Client: The two sequences first, then the site. The target is a cyclic nucleotide-binding domain-containing protein from Paracoccaceae, and the stretch shown may be only one domain of it.
Target: MLLTDEVNLLSRVQLFSGIKGSKLKLLAFASDRVSFAPGQFMYRQGDTSDCAYVILSGVAEMMADTEDGPKTFEEKSTQDVVGEGAILSERPRQYSVRAKTPLETLRIQRSFFQQLLACCPHTMAQIVRALSDRDVKMADLVHVSH
Starting binder, 94 residues: SEEEEEEEDFDEFDIQMKRLLKVLARMIPRAENDEDKRRLDRLLRRLIRIGDEHENEPDEDKARRRIIRVIEDMLDIVPDNSYFVRELRRILRI

The predicted pose of the binder on its target:
């Protein structure tokens, strides 16, 4: 995938809406291409939170530990972001993410993610909203019955 | 390779910026202490500003001088080892 294609894909990511094209280009410049095989974890619940991933292609599943073992509560695909909570804190990952299909990603270190997005209140609000929505979904999944 | 494709897609300033950001991205997680990490974070902020200002009002000579200064500051931080020093000096020779 060409760098121009990466910048174009980043411009379509809703989390980055409102980020100037110059910063999207810098974000693409600083990112690494990382592939995952089906079943491979991108990160596990409890891991150090040091980066975010933008999905270029494939499907990833977000999983929470439950009494019945890990369970999927959300799926992510092209143009979605996982691990964006890394911008807010250094707390351990709150959930696991596993490739469901062959997965291609752009990995962005927390420092770059924070500094390129720190001046964008819209993006920060969207991250908080996304994390809040996931907390609700995880609570629903864990709270099966009385 | 990907480097060749990048050269075809962007001008020389963009290629220099990309290479420098790649080196910086590898240096930050390898910082020996919190002070060096903070220094690298400040340099990243400077590079972002250089890129943003150059896009708004292009001035190649100004941008290159500012990039050279950042590279010199990175050389003060980098462990005296082969990979980072070679890459930074290669960018300087451009």
């Amino acid at each position: 995938m060409l760098l121009t294609d990466e910048v174009n894909l980043l411009s379509r990511v809703q989390l980055f809406s409102g980020i100037k094209g110059s910063k999207l280009k810098l974000l693409a410049f600083a990112s690494d291409r990382v592939s995952f095989a089906p079943g491979q974890f991108m990160y596990r619940q409890g891991d150090t939170s040091d980066c975010a991933y933008v999905i270029l292609s494939g499907v990833a599943e977000m999983m929470a530990d439950t009494e019945d073992g890990p369970k999927t509560f959300e799926e992510k695909s092209t143009q979605d972001v996982v691990g964006e909570g890394a911008i807010l804190s250094e707390r351990p990952r709150q959930y696991s993410v596993r490739a469901k299909t062959p997965l291609e990603t752009l990995r962005i270190q927390r420092s770059f993610f924070q500094q390129l997005l720190a001046c964008c209140p819209h993006t920060m609000a969207q991250i908080v909203r996304a994390l809040s929505d996931r907390d609700v979904k995880m609570a629903d999944l864990v709270h099966v019955s009385h | 390779s990907e480097e060749e494709e990048e050269e075809e897609d962007f001008d020389e300033f963009d290629i220099q910026m990309k290479r420098l950001l790649k080196v910086l991205a590898r240096m930050i997680p390898r910082a020996e202490n919190d002070e060096d990490k903070r220094r690298l974070d400040r340099l990243l902020r400077r590079l972002i500003r250089i890129g943003d200002e150059h896009e708004n009002e292009p001035d190649e000579d100004k941008a290159r001088r500012r990039i050279i200064r950042v590279i010199e500051d990175m050389l003060d931080i980098v462990p005296d080892n082969s990979y980072f020093v070679r890459e930074l000096r290669r960018i300087l020779r451009i």
Where does the binder sit?

Consultant: Two binder helices lie against a mostly greasy patch, formed by the target's Leu26, Phe29 and Phe112, with polar residues around it. On the first helix, binder Met17 and Leu21 cover target Phe29, Asp14 forms a salt bridge with target Lys25, and Lys22 forms one with target Asp32. On the second, binder Leu44 and Ile48 press against target Gln115, and Asp52 hydrogen-bonds to target Ser22. Every structure here, and the direction of every change in binding, comes from computation; no measurement has confirmed any of it.

Client: Take the first candidate, with swaps E6L in the binder's leading loop and D14E on its first helix. How does it compare with the template?

Consultant: It is predicted to bind much more weakly, so the template stays. In the template, Glu6 only grazes target Leu3, while Asp14 pairs with target Lys25 and rests on target Phe29. With both swaps the model finds no reliable docking. Glutamate keeps the negative charge but is longer, so the site may be sensitive to length here; the pairing with E6L leaves that open.

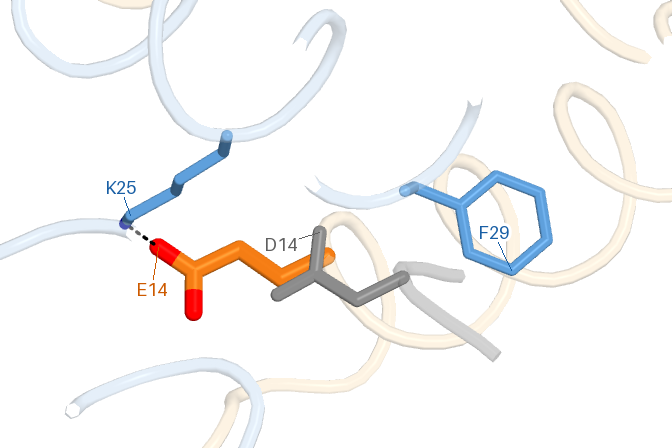
Close-up of D14E, with the old side chain gray, the new one orange, and the target's Lys25 and Phe29 blue. These views use one predicted model apiece and draw its polar contacts as dashes; the description keeps to bonds found in a majority of the models.

Client: The next candidate carries K18Q and R26S, both on the first helix. What happens?

Consultant: A large predicted loss, and the template is unchanged. Lys18 lies over target Phe29, and Arg26 has a marginal contact with target Gln109. The altered binder has no dependable modelled pose. Both swaps remove a positive charge, which may matter, but the two effects can't be separated.

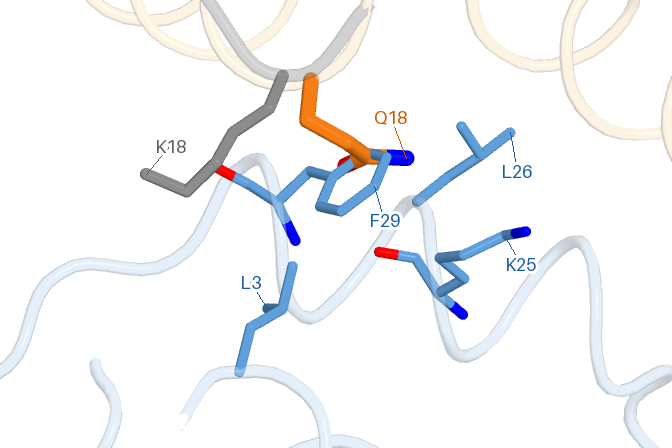
Close-up of K18Q, laid onto the template's pose, with the target's Leu3, Lys25, Leu26 and Phe29.

Client: Now the second helix: R45I and E55K together?

Consultant: The modelled interaction gets much weaker, and neither swap is kept. Arg45 reaches target Gln115 through a backbone hydrogen bond, and Glu55 sits against target Ser22. Neither contact can be traced afterwards, because the predicted placement is unreliable. One plausible factor is that E55K brings a positive charge to a neighborhood that already holds the target's Lys23 and Lys25.

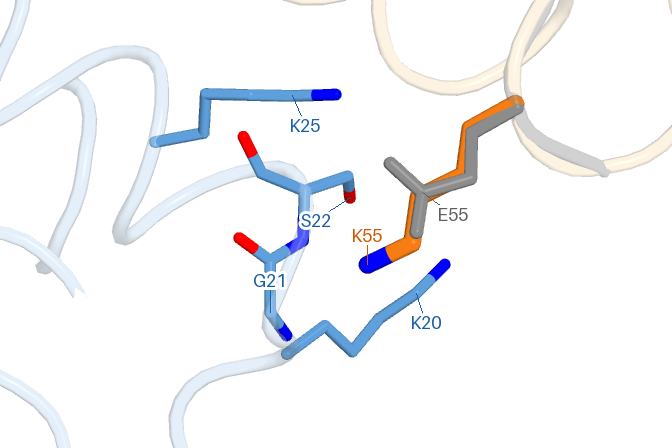
Close-up of E55K, laid onto the template's pose, with the target's Lys20, Gly21, Ser22 and Lys25.

Client: What if E55K comes with K18L instead?

Consultant: This candidate is also predicted to bind far more weakly than the template. Lys18 gives up its place over target Phe29 to a greasy leucine, and Glu55 again gives way to lysine near target Ser22. The model can't place the result with confidence. The same concern about charge applies to E55K, and nothing here shows what K18L does alone.

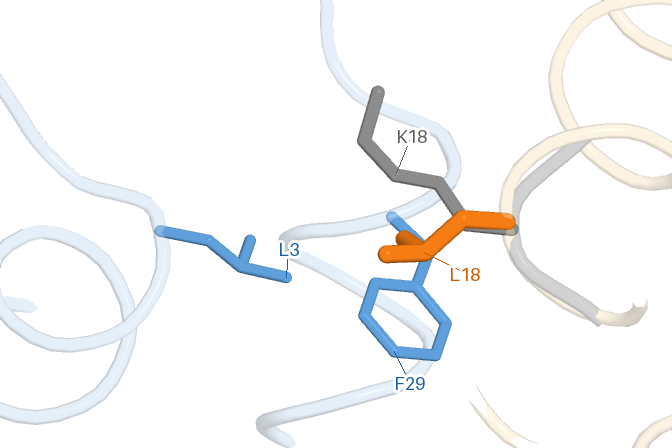
Close-up of K18L, laid onto the template's pose, with the target's Leu3 and Phe29.

Client: Consider D14Q with K22S, two polar swaps on the first helix.

Consultant: Again a large predicted loss; the template holds. It has Asp14 paired with target Lys25, and Lys22 both paired with target Asp32 and hydrogen-bonded to the backbone of target Ser31. Glutamine and serine are uncharged, so neither salt bridge can form. That probably contributes to the loss of a credible pose.

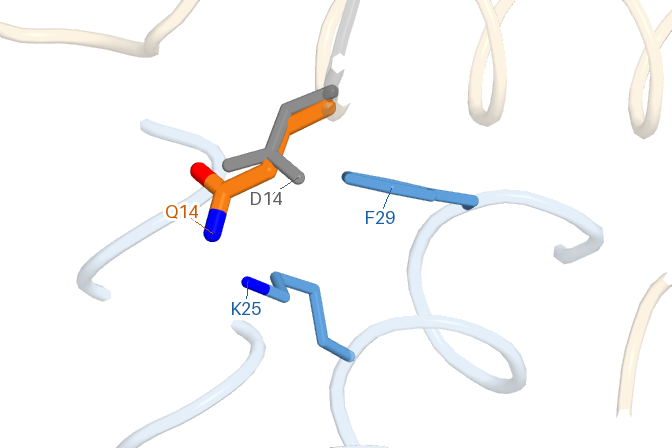
Close-up of D14Q, laid onto the template's pose, with the target's Lys25 and Phe29.

Client: And A25I on the first helix with R45Y on the second?

Consultant: This pair is predicted to bind much more tightly, and both swaps become part of the template. Ala25 had touched target Phe112 and made a backbone hydrogen bond to target Gln109. Ile25 now packs against target Ala30, Gln109 and Phe112. Tyr45 makes only a light contact with target Gln115, where Arg45 had a backbone hydrogen bond. Elsewhere, Ile48 gains target Phe112 and gives up Leu116, while Leu21 gives up Phe112. The larger greasy side chain at 25 likely helps, though the share owed to R45Y is unknown.

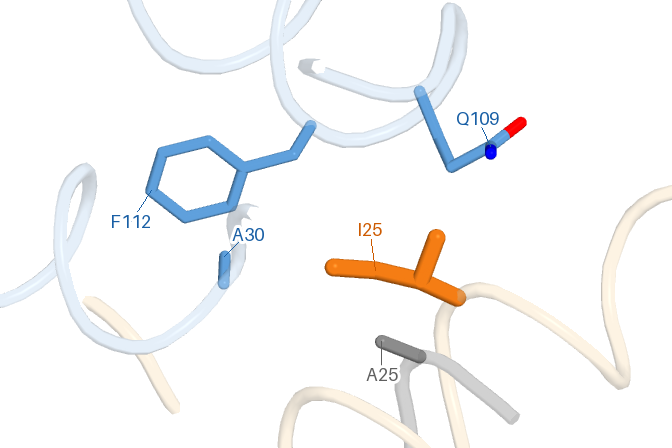
Close-up of A25I, with the target's Ala30, Gln109 and Phe112.

Client: With Ile25 and Tyr45 in place, what do F10Y and D14E do?

Consultant: The prediction is a steep loss, so the template stays as it is. Phe10, in the leading loop, packs against target Leu3 and Phe29, and Asp14 keeps its salt bridge with target Lys25. No trustworthy arrangement survives the two swaps. Tyrosine adds a polar hydroxyl to a ring in greasy surroundings, and D14E lengthens the acid once more; either could be at fault.

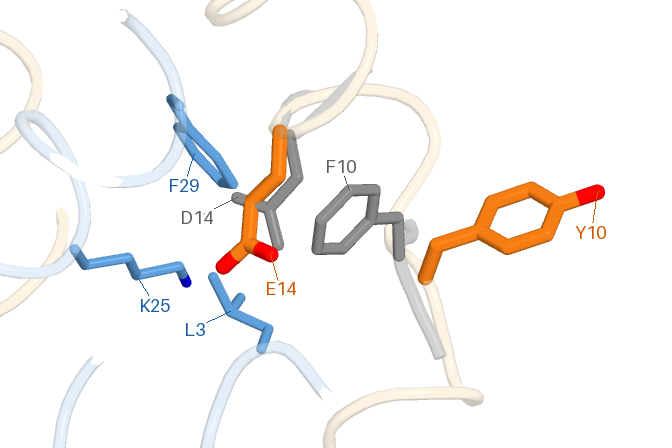
Close-up of F10Y and D14E, laid onto the template's pose, with the target's Leu3, Lys25 and Phe29.

Client: Then F10I, paired with I48V on the second helix?

Consultant: It is predicted to bind more weakly, by a plain margin rather than a drastic one, and is set aside. Ile10 still packs on target Leu3 and Phe29. Val48 does less: Ile48 covers target Leu26, Phe112 and Gln115, whereas valine only brushes Leu26 and Phe112. Asp9 picks up contacts with target Leu3 and Thr4, which evidently don't compensate. Valine's smaller size is the likeliest reason, though F10I may contribute.

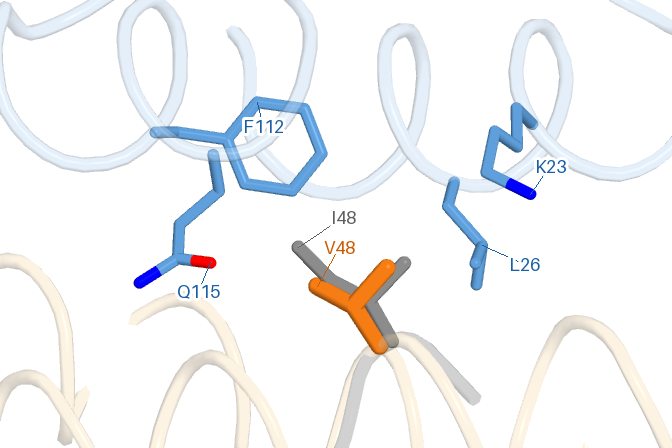
Close-up of I48V, with the target's Lys23, Leu26, Phe112 and Gln115.

Client: How about D14I and R26E, both on the first helix?

Consultant: The modelled interaction becomes much weaker, and the template carries on. Isoleucine can't form the salt bridge that Asp14 makes with target Lys25, which is a likely part of the problem. Arg26 has no lasting target contact in this template, so the effect of reversing its charge is harder to read. The docking itself is no longer predicted with confidence.

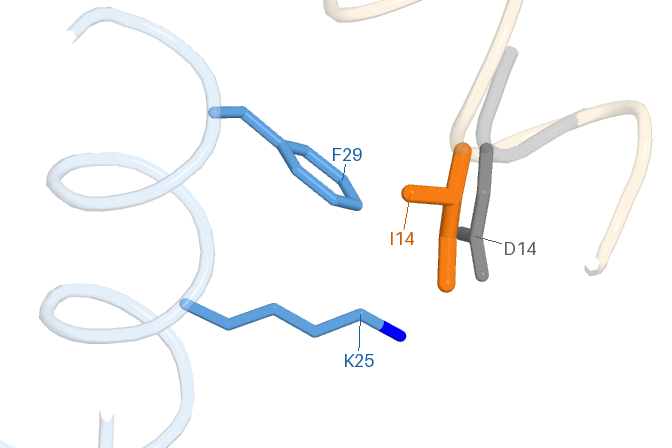
Close-up of D14I, laid onto the template's pose, with the target's Lys25 and Phe29.

Client: Next, R26Y on the first helix and G51I on the second.

Consultant: A severe predicted loss, with both swaps dropped. Arg26 makes no steady contact beforehand, and Gly51 merely grazes target Leu26. The model then has no firm placement for the binder. Isoleucine is far bulkier than glycine and may crowd a close approach, but the contacts alone don't settle it.

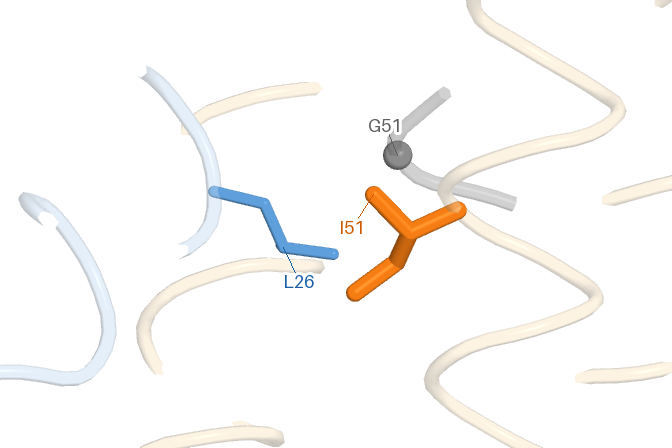
Close-up of G51I, with the target's Leu26.

Client: What about L44S and N56F on the second helix?

Consultant: This candidate is predicted to bind far more weakly, so the template doesn't change. Leu44 packs against target Ser111, Phe112 and Gln115, while Asn56 has only a faint contact with target Ser22. No reliable pose remains. Serine is small and polar, a poor substitute for leucine against Phe112, which probably accounts for some of the loss; the part played by N56F is unclear.

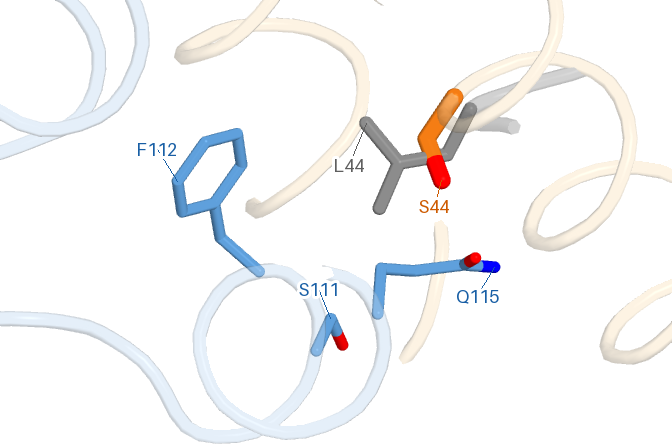
Close-up of L44S, laid onto the template's pose, with the target's Ser111, Phe112 and Gln115.

Client: And E12P near the start of the first helix, with E55L near the end of the second?

Consultant: A clear predicted gain, and both swaps join the template. Residue 12 has no steady target contact before or after. Glu55 had packed on target Ser22 and Lys25 and formed a salt bridge with that lysine. Leu55 gives up the salt bridge, keeps both packing contacts and adds target Leu26. Meanwhile Arg26 gains a salt bridge with target Asp32 and Asn56 a hydrogen bond to target Ser22, while Phe10 loses target Leu3 and Phe29. Greasy contact with Leu26 may outweigh the lost charge pair, but E12P could also have a hand in it.

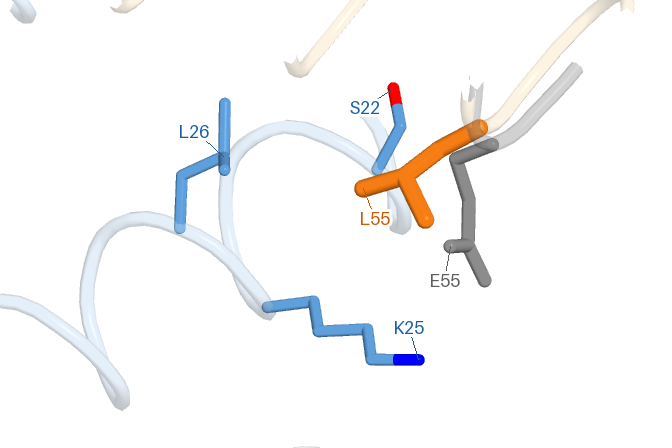
Close-up of E55L, with the target's Ser22, Lys25 and Leu26.

Client: On this updated template, what do K18H and K22R do together?

Consultant: They bring a large predicted loss and aren't adopted. The direct contacts look good: His18 still covers target Phe29 and adds a hydrogen bond to its backbone, and Arg22 keeps both the salt bridge with target Asp32 and the hydrogen bond to the backbone of Ser31. Elsewhere, Leu21 loses target Phe29 and Asp52 loses its salt bridge with target Lys23. Those losses may matter, but they don't fully explain so large a drop.

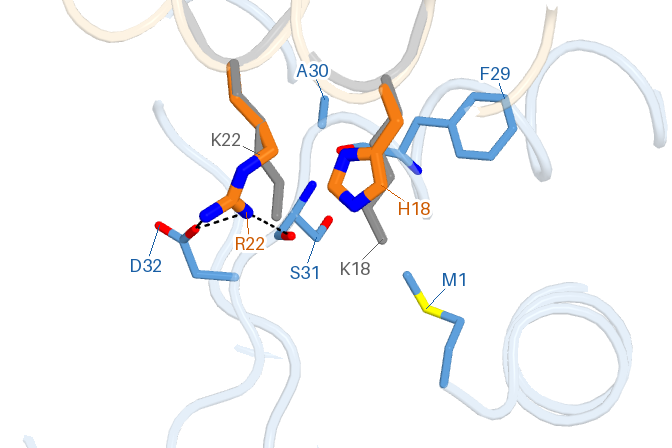
Close-up of K18H and K22R, with the target's Met1, Phe29, Ala30, Ser31 and Asp32.

Client: If K18H is paired with R26K instead?

Consultant: It is predicted to bind much more weakly, and the template remains. His18 again covers target Phe29 and hydrogen-bonds to its backbone. Lys26 has the same charge as Arg26 yet loses the salt bridge with target Asp32. Leu21 also lets go of target Leu26 and Phe29, and Asp41 loses its backbone hydrogen bond to target Gln115. The weakened greasy packing is a reasonable suspect, with no way to assign blame to one swap.

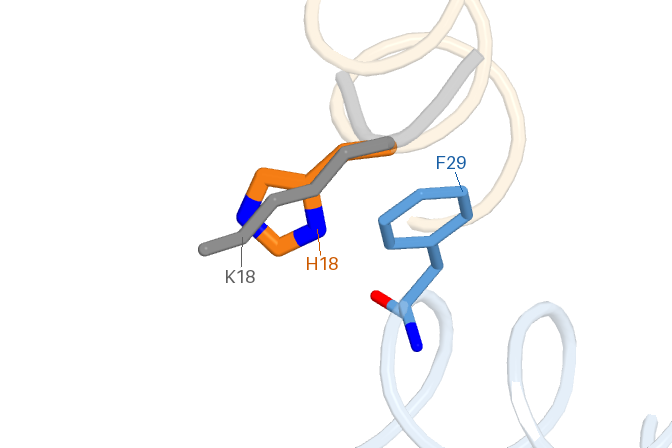
Close-up of K18H, with the target's Phe29.

Client: And K18H with D41L, at the start of the second helix?

Consultant: Another large predicted loss; neither swap is carried forward. Lys18 packs on target Phe29, and Asp41 offers a backbone hydrogen bond to target Gln115. The model gives no convincing pose with the pair in place. Since Asp41 makes its contact through the backbone, losing its side chain doesn't obviously explain the result.

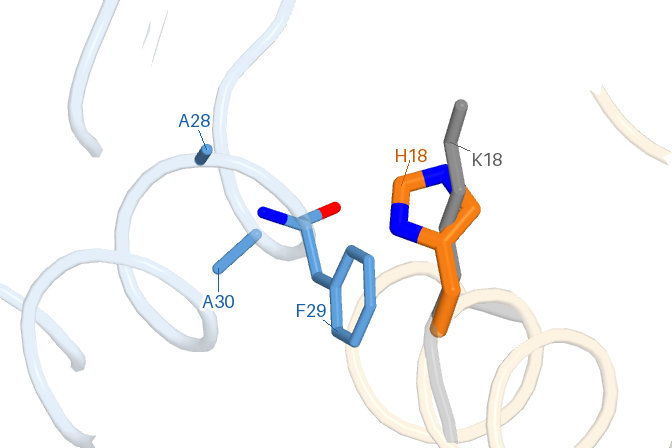
Close-up of K18H, laid onto the template's pose, with the target's Ala28, Phe29 and Ala30.

Client: Suppose D41L comes with E6R in the leading loop.

Consultant: The modelled interaction is much weaker here too, and the template stands. Glu6 has no steady target contact, and Asp41 has the same backbone link to target Gln115. With no dependable pose to inspect, the contacts don't reveal the cause.

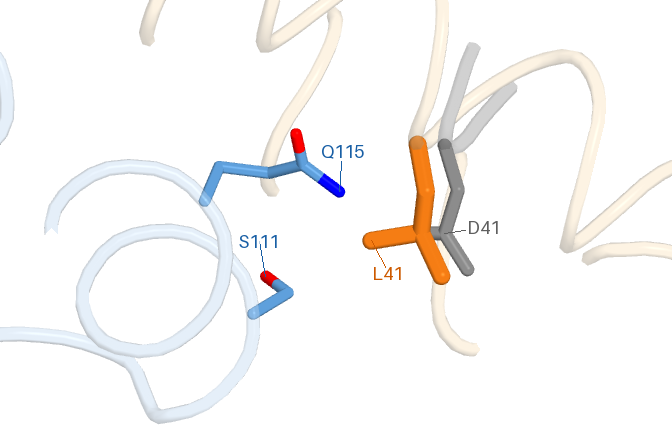
Close-up of D41L, with the target's Ser111 and Gln115.

Client: Which design comes out on top, then?

Consultant: The one carrying E12P, A25I, R45Y and E55L, predicted to bind much more tightly than the starting binder.
Best design: SEEEEEEEDFDPFDIQMKRLLKVLIRMIPRAENDEDKRRLDRLLYRLIRIGDEHLNEPDEDKARRRIIRVIEDMLDIVPDNSYFVRELRRILRI

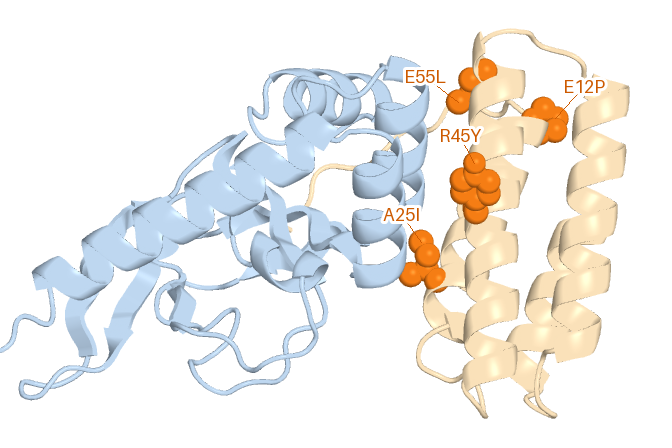
The whole complex, with the target pale blue, the binder pale orange, and the side chains that differ from the start shown as orange spheres.

Client: What does this target want from a binder?

Consultant: The predictions favor a greasy core with charges placed around it. Binder Met17, Leu21, Ile25, Leu44, Ile48 and Leu55 cover target Leu26, Phe29 and Phe112 between them. Position 25 seems to suit a larger greasy side chain than alanine, 48 seems to prefer isoleucine to valine, and 44 is a poor place for serine. At 55, leucine is favored over glutamate, while lysine appears in two much weaker candidates.

Around that core, aspartate looks best at 14, facing target Lys25: glutamate, glutamine and isoleucine all accompany large losses. Lysine at 22 serves target Asp32 and Ser31, and lysine at 18 is best left alone, since glutamine, leucine and histidine all coincide with losses, even where histidine keeps the contact with Phe29. Arginine at 26 and aspartate at 41 also look worth keeping, as does Asp52 near target Ser22 and Lys23, though that last position was never varied.

What to avoid is trading away charges that have a partner, shrinking the greasy contacts, or judging a swap by its own contacts alone. Every candidate paired two swaps, so these are leanings rather than rules for single positions.